# Reshaping a nanobody against a YdhG-like protein

Target, a YdhG-like domain-containing protein from Chloroflexota: MTAIDDYLTTVEPSKRKELDRIRALAKQTVPDAEEAIVYGMPTLKYRNKPLLGFAARKNHIGIYPYSGQVIETLQDQLQDYSSSKGAIRIPLDRPISEEMLQQIIHLRLLQITHS

Starting nanobody: QVQLQESGGGLVQAGGSLRLSCAASGGTLTRYLMAWFRQAPGKAREFAAGILGIAGVTDYEDSVKGRFTISRDNAKNTMYLQMNSLKPEDTAVYYCAALSLRSPDVSYKPETFDYWGKGTQVTVSS

This is the structural model for those sequences.
Amino acid sequence: MTAIDDYLTTVEPSKRKELDRIRALAKQTVPDAEEAIVYGMPTLKYRNKPLLGFAARKNHIGIYPYSGQVIETLQDQLQDYSSSKGAIRIPLDRPISEEMLQQIIHLRLLQITHS
Amino acid sequence: QVQLQESGGGLVQAGGSLRLSCAASGGTLTRYLMAWFRQAPGKAREFAAGILGIAGVTDYEDSVKGRFTISRDNAKNTMYLQMNSLKPEDTAVYYCAALSLRSPDVSYKPETFDYWGKGTQVTVSS
């Protein structure tokens, strides 16, 4: 039982299913990541820094790499999604691919471990 | 199991250029963090340049920025390091290396990399 489990009980089923998938893929990518709630949303942390946030929104899933630089670096690959400085908006009918999610995570992870 | 083979090393005068190649077999380069490391005599193996995943995001050690360009050709499954404006302090054995993106410890530290080439010598004379 984690704080992310508690959050997910409040999420409608179709969004919960997608958030569970994102959570599982992210933990497979970085097994040492710790679960938390940061800014009111599910977040994985690595070495006490936020690695990846993922939350239900009204009409989409939000992905939050905690780095505007990660989003900017991947802007060409993210053209199919709406994005802002800190957020990527994933429509429920066009879920994020495993490869794209891993790319986001690895770029953020390199920021955490390198700088 | 990825196998890596460097080529393109040699002797060059300061200010000159070399292009290193790293041919890969047994795996697709876009599934890895690929990097060039170099080891000067009597020194530790150090990160020089990296290229990450499908997006091909590049990064460089500060002393080579603007002089070295990492690239790859996905069709040939080959990574390159174009080295321009070479200096005597660039003299080293250059290694290509691959780190699986399924690894929990993704970094540019040499000890995290799973696969290594045998290295190619680059010697820059004054």

The site is largely helical, with target Tyr46 on a strand and Arg47 in a loop. The nanobody, our binder, is numbered sequentially along its chain. All structures and binding effects here are computed, and none has been checked by experiment.

## Step 1: F113M

What happens when methionine replaces Phe113 in the binder's CDR3?

Prediction: The replacement is predicted to boost binding, making this the best design so far. The starting nanobody has no reliable placement on the target. Met113 makes no consistent contact, so any benefit is presumably indirect, perhaps through loop shape.

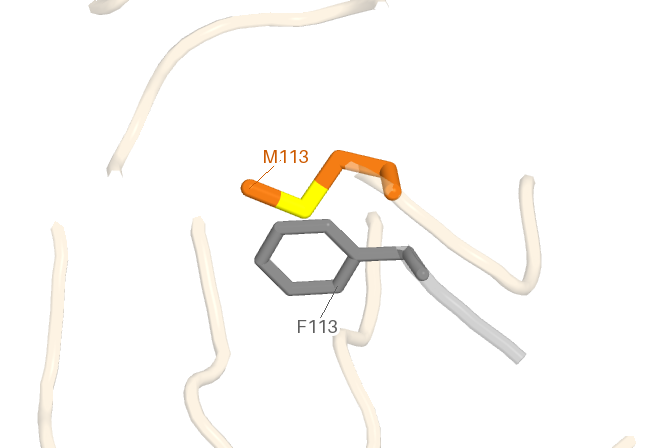
F113M, with no target residue near enough to draw; close-ups show old side chains in gray, new ones in orange and target residues in blue. Only one of the repeated predictions is pictured each time, with dashes for its possible hydrogen bonds; the discussion ignores those that don't recur across predictions.

## Step 2: P104L

How does leucine fare at CDR3 position 104?

Prediction: It comes out behind in the prediction and is dropped. Pro104 rests against target Val30, Tyr46 and Leu109; with leucine, the binder's placement becomes uncertain. Both are nonpolar, and the contacts do not explain the loss.

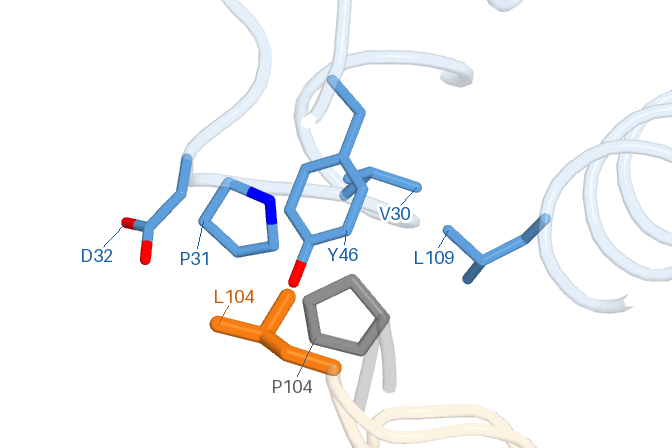
P104L beside target Val30, Tyr46 and Leu109.

## Step 3: L101R

Can arginine stand in for Leu101 in CDR3?

Prediction: The variant is expected to be a much weaker binder. Leu101 lies against target His106 and hydrogen-bonds to it through its own backbone. Arginine leaves no dependable pose, possibly because a long, charged side chain fits poorly here.

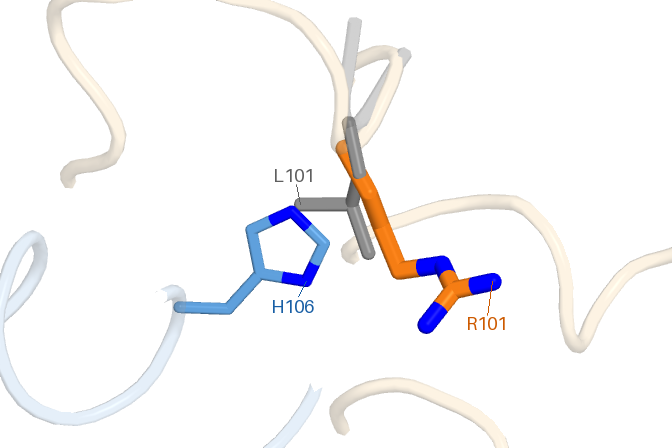
L101R laid onto the earlier design's pose, with target His106.

## Step 4: D105K

What follows from reversing the charge at CDR3 position 105?

Prediction: This is predicted to weaken binding sharply. Asp105 hydrogen-bonds to target Tyr46 and forms a salt bridge with target Arg47. Lysine would put one positive charge against another, a likely reason the model cannot settle on a pose.

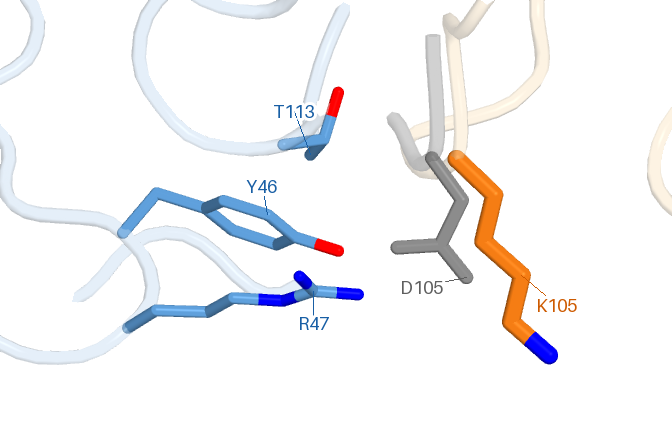
D105K beside target Tyr46, Arg47 and Thr113.

## Step 5: V57Y

What does tyrosine do in place of Val57 in CDR2?

Prediction: It is predicted to be highly damaging. Val57 nestles against target Thr73 and Leu107, while the variant has no secure placement. The aromatic ring may be too large for this spot.

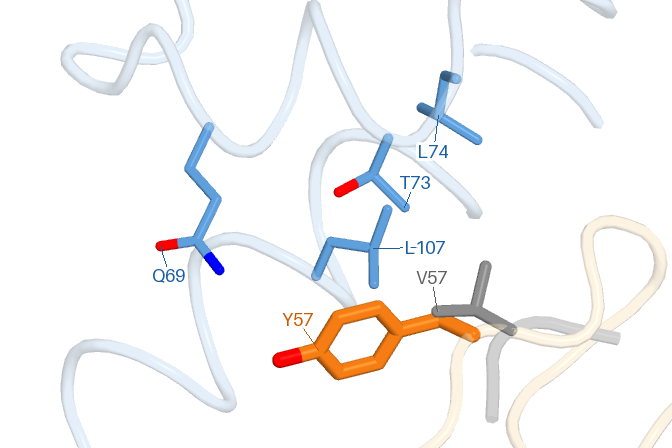
V57Y beside target Thr73, Leu74 and Leu107.

## Step 6: G53T

And threonine for Gly53, also in CDR2?

Prediction: The replacement is predicted to diminish binding greatly. Gly53 only grazes target Gln103, yet threonine leaves the pose unresolved. Glycine may permit a backbone bend or close approach that a branched side chain prevents.

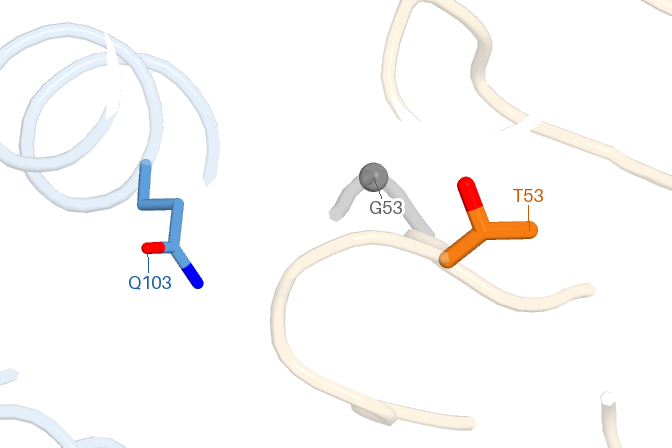
G53T beside target Gln103.

## Step 7: D105L/V106P/Y108G

How do these three CDR3 replacements fare together?

Prediction: They come out far behind in the prediction, without a reliable pose. Leucine cannot reproduce the polar bonds of Asp105. Binder Val106 touches target Leu109 and Leu110 and makes a backbone hydrogen bond to target Thr113, which proline could disturb. Glycine removes the ring that Tyr108 lays against target Leu110 and His114. No single replacement can be blamed.

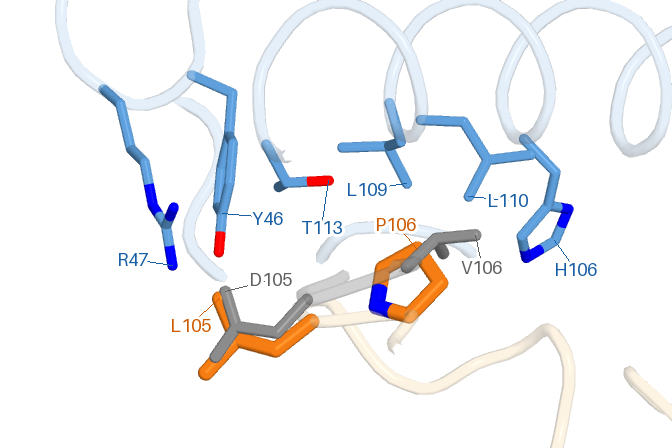
D105L and V106P near target Tyr46, Arg47, Leu109, Leu110 and Thr113.

## Step 8: D105F

What about phenylalanine at binder position 105?

Prediction: A much weaker binder is expected, with no settled placement. Phenylalanine can form neither the hydrogen bond to target Tyr46 nor the salt bridge to target Arg47. Together with the lysine result, this suggests that aspartate's carboxylate matters.

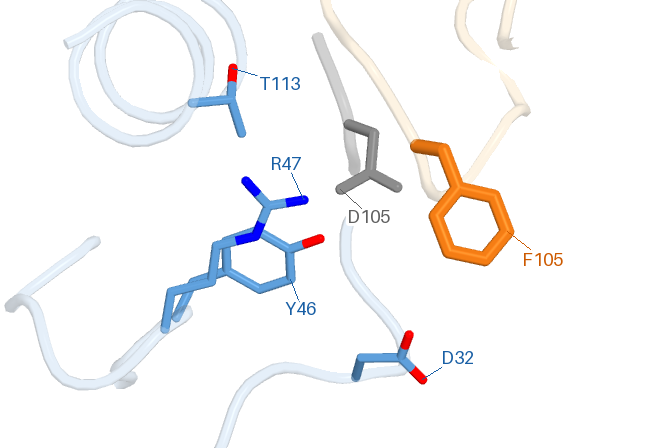
D105F beside target Asp32, Tyr46 and Arg47.

## Step 9: L52I

Does it matter if Leu52 in CDR2 becomes its isomer, isoleucine?

Prediction: The change is predicted to weaken binding severely. Leu52 sits against target Leu107, and isoleucine leaves the pose in doubt. It branches closer to the backbone, so shape probably counts here as well as hydrophobicity.

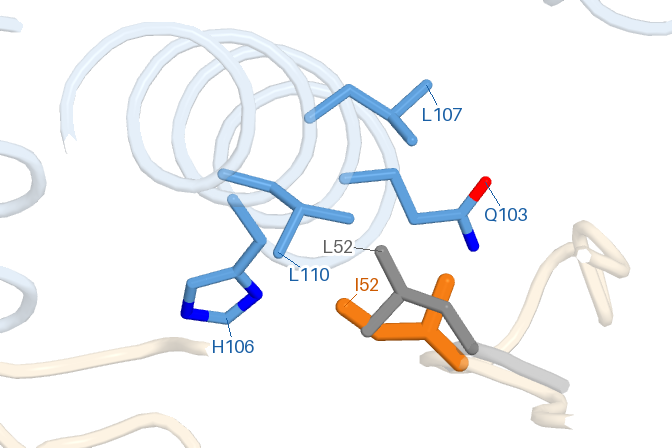
L52I beside target Gln103, His106, Leu107 and Leu110.

## Step 10: Y108F

What happens when Tyr108 in CDR3 loses its hydroxyl?

Prediction: This is predicted to be very damaging. Tyr108 leans on target Leu110 and His114; phenylalanine keeps the ring but yields no trustworthy pose. No hydrogen bond from the hydroxyl to the target is evident, so the contacts leave this unexplained.

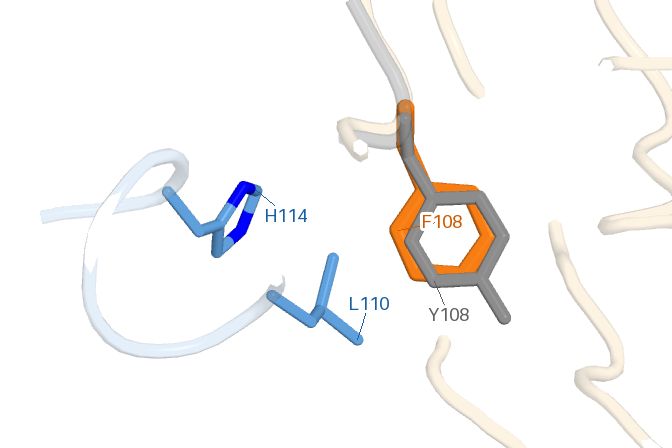
Y108F beside target Leu110 and His114.

## Step 11: L101F

How does an aromatic ring fare at binder position 101?

Prediction: It is predicted to diminish binding markedly. Leucine's fit against target His106 gives way to an uncertain placement. Phenylalanine is uncharged, so charge alone seems unlikely to explain this position's sensitivity.

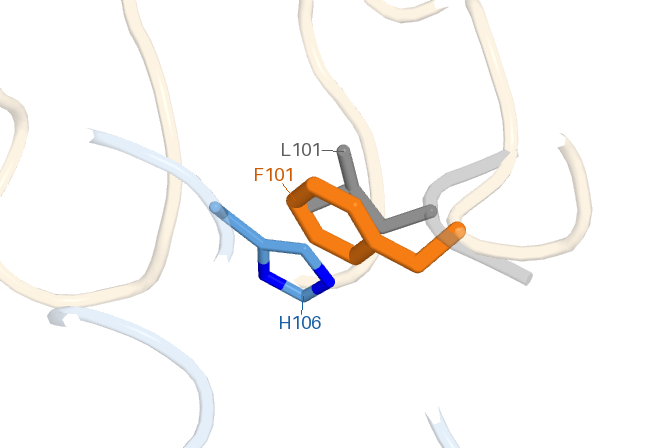
L101F laid onto the earlier design's pose, with target His106.

## Step 12: P104S

What does serine do in place of binder Pro104?

Prediction: It is predicted to be tolerated, with about the same outcome, and is not carried forward. Serine keeps the contact with target Tyr46 but loses Val30 and Leu109. Neither those two contacts nor proline's ring appears essential.

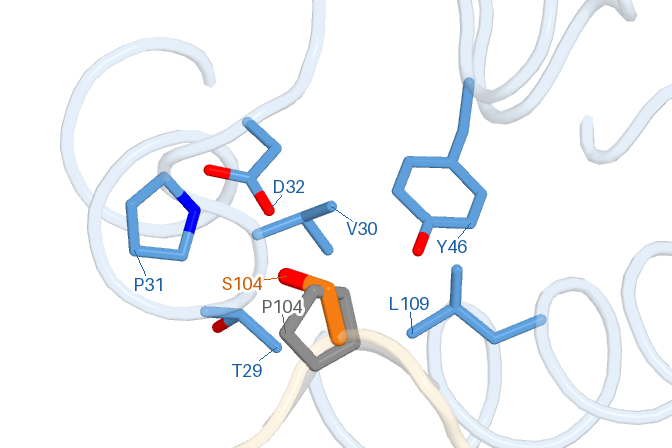
P104S near target Val30, Tyr46 and Leu109.

## Step 13: L101K

And lysine at binder position 101?

Prediction: It comes out far behind in the prediction, with no dependable pose to preserve the contact with target His106. Arginine, phenylalanine and lysine all reach farther than leucine, suggesting that its compact shape suits this position.

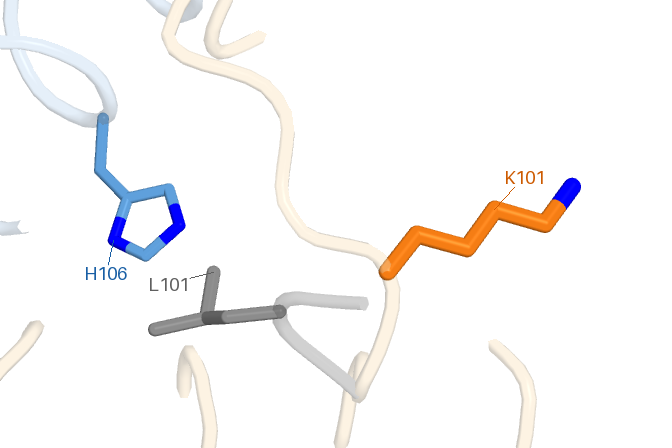
L101K laid onto the earlier design's pose, with target His106.

## Step 14: L101F/P104L/V106Y

What comes of combining these three replacements in CDR3?

Prediction: The combination is expected to be a far weaker binder, and its placement is unclear. The original residues touch target Val30, Tyr46, His106, Leu109, Leu110 and Thr113. L101F and P104L each fall behind alone, so the effect of V106Y cannot be read from this.

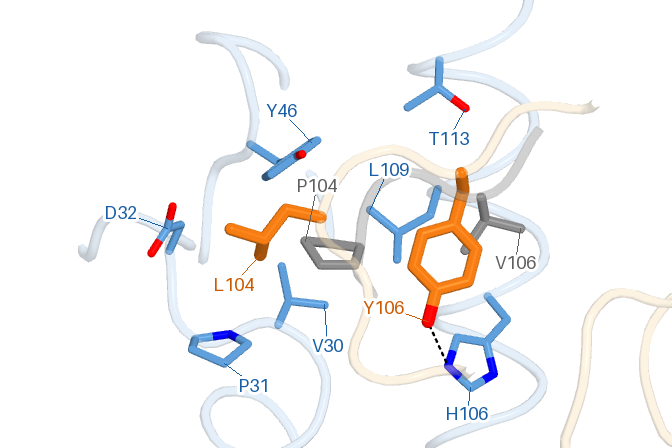
V106Y and P104L near target Val30, Tyr46, His106, Leu109 and Thr113.

## Step 15: A55L

What happens when Ala55 in CDR2 grows into leucine?

Prediction: This is predicted to strengthen binding greatly, and it joins F113M in the best design so far. Ala55 touches target Gln77 and Gln103. Leu55 trades Gln77 for Met100, keeping both the packing and the backbone hydrogen bond with Gln103. Pairing leucine with a nonpolar methionine plausibly drives the gain.

Other contacts shift too. A backbone hydrogen bond to target Gln103 is lost at binder Ile54 and gained at Leu52, and binder Val57 exchanges target Thr73 for Gln103. Binder Leu101 loses its backbone bond to target His106, which therefore seems dispensable.

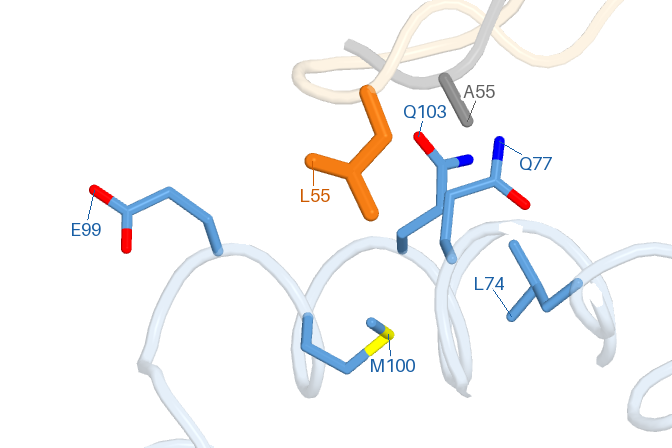
A55L beside target Gln77, Met100 and Gln103.

## Step 16: S103T/P104L/V106L

How does this trio of CDR3 replacements fare?

Prediction: It comes out ahead in the prediction and becomes the best design so far. Binder Ser103 has no lasting contact, whereas Thr103 brushes target Tyr46. Leu104 touches the same target residues as proline: Val30, Tyr46 and Leu109. Binder Leu106 keeps valine's contacts with target Leu109, Leu110 and Thr113 and adds His106.

Fuller packing may help, but no replacement can claim the credit alone. P104L falls behind in step 2, so its effect may depend on the surrounding sequence.

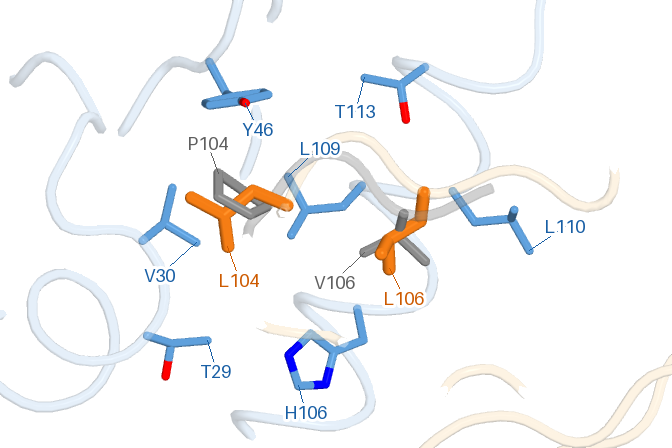
P104L and V106L near target Val30, Tyr46, His106, Leu109 and Leu110.

## Step 17: S107R

What does arginine do in place of Ser107 in CDR3?

Prediction: It is predicted to weaken binding substantially and is dropped. Ser107 lightly touches target Leu110, Thr113 and His114. Arginine gains a hydrogen bond to the backbone of target Thr113 but brings its positive charge near target Arg47, and binder Lys109 loses its bond to the backbone of target His114. Repulsion and the lost bond probably outweigh the gain.

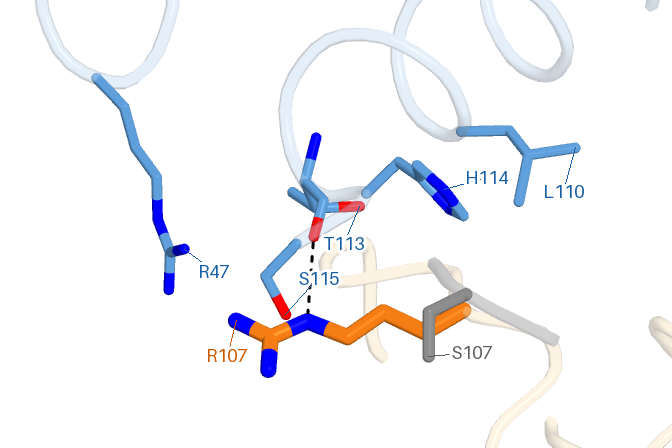
S107R beside target Arg47, Leu110, Thr113 and His114.

## The resulting design

The best design overall carries A55L/S103T/P104L/V106L/F113M. It has a confidently modeled interface and is expected to be a much stronger binder than the starting nanobody.

Final nanobody: QVQLQESGGGLVQAGGSLRLSCAASGGTLTRYLMAWFRQAPGKAREFAAGILGILGVTDYEDSVKGRFTISRDNAKNTMYLQMNSLKPEDTAVYYCAALSLRTLDLSYKPETMDYWGKGTQVTVSS

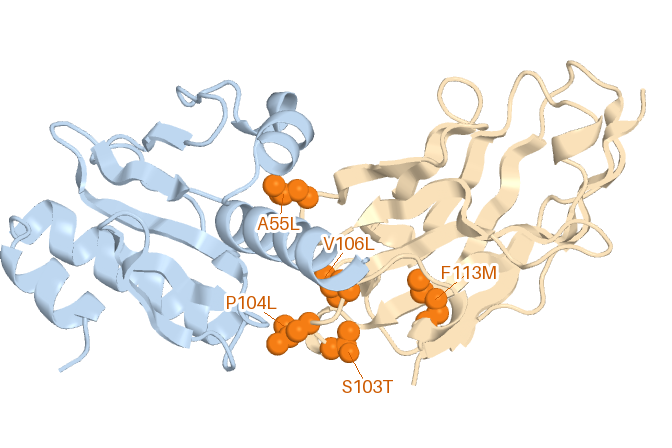
The final complex, with the target pale blue, the binder pale orange and side chains that differ from the start as orange spheres.

## What this target wants

The predictions favor nonpolar, nonaromatic side chains across much of the interface. In CDR2, Leu55 covers target Met100 and Gln103, Leu52 meets target His106 and Leu107, and Val57 meets target Gln103 and Leu107. The backbones of Leu52 and Leu55 also hydrogen-bond to target Gln103. In CDR3, Leu101 and Leu106 rest on target His106, with Leu106 extending to target Leu109 and Leu110, where binder Tyr108 also contacts Leu110. Position 104, facing target Val30 and Tyr46, is more forgiving, and methionine at binder position 113 appears to help indirectly.

For polar contacts, the predictions favor binder Asp105 opposite target Tyr46 and Arg47, and retain binder Lys109 against the backbone of target His114 and Ser115. They disfavor positive charge at binder positions 105 and 107, longer side chains at 101, and added bulk at 53 or 57. Even L52I and Y108F carry large predicted costs, so chemical similarity is no guarantee of fit.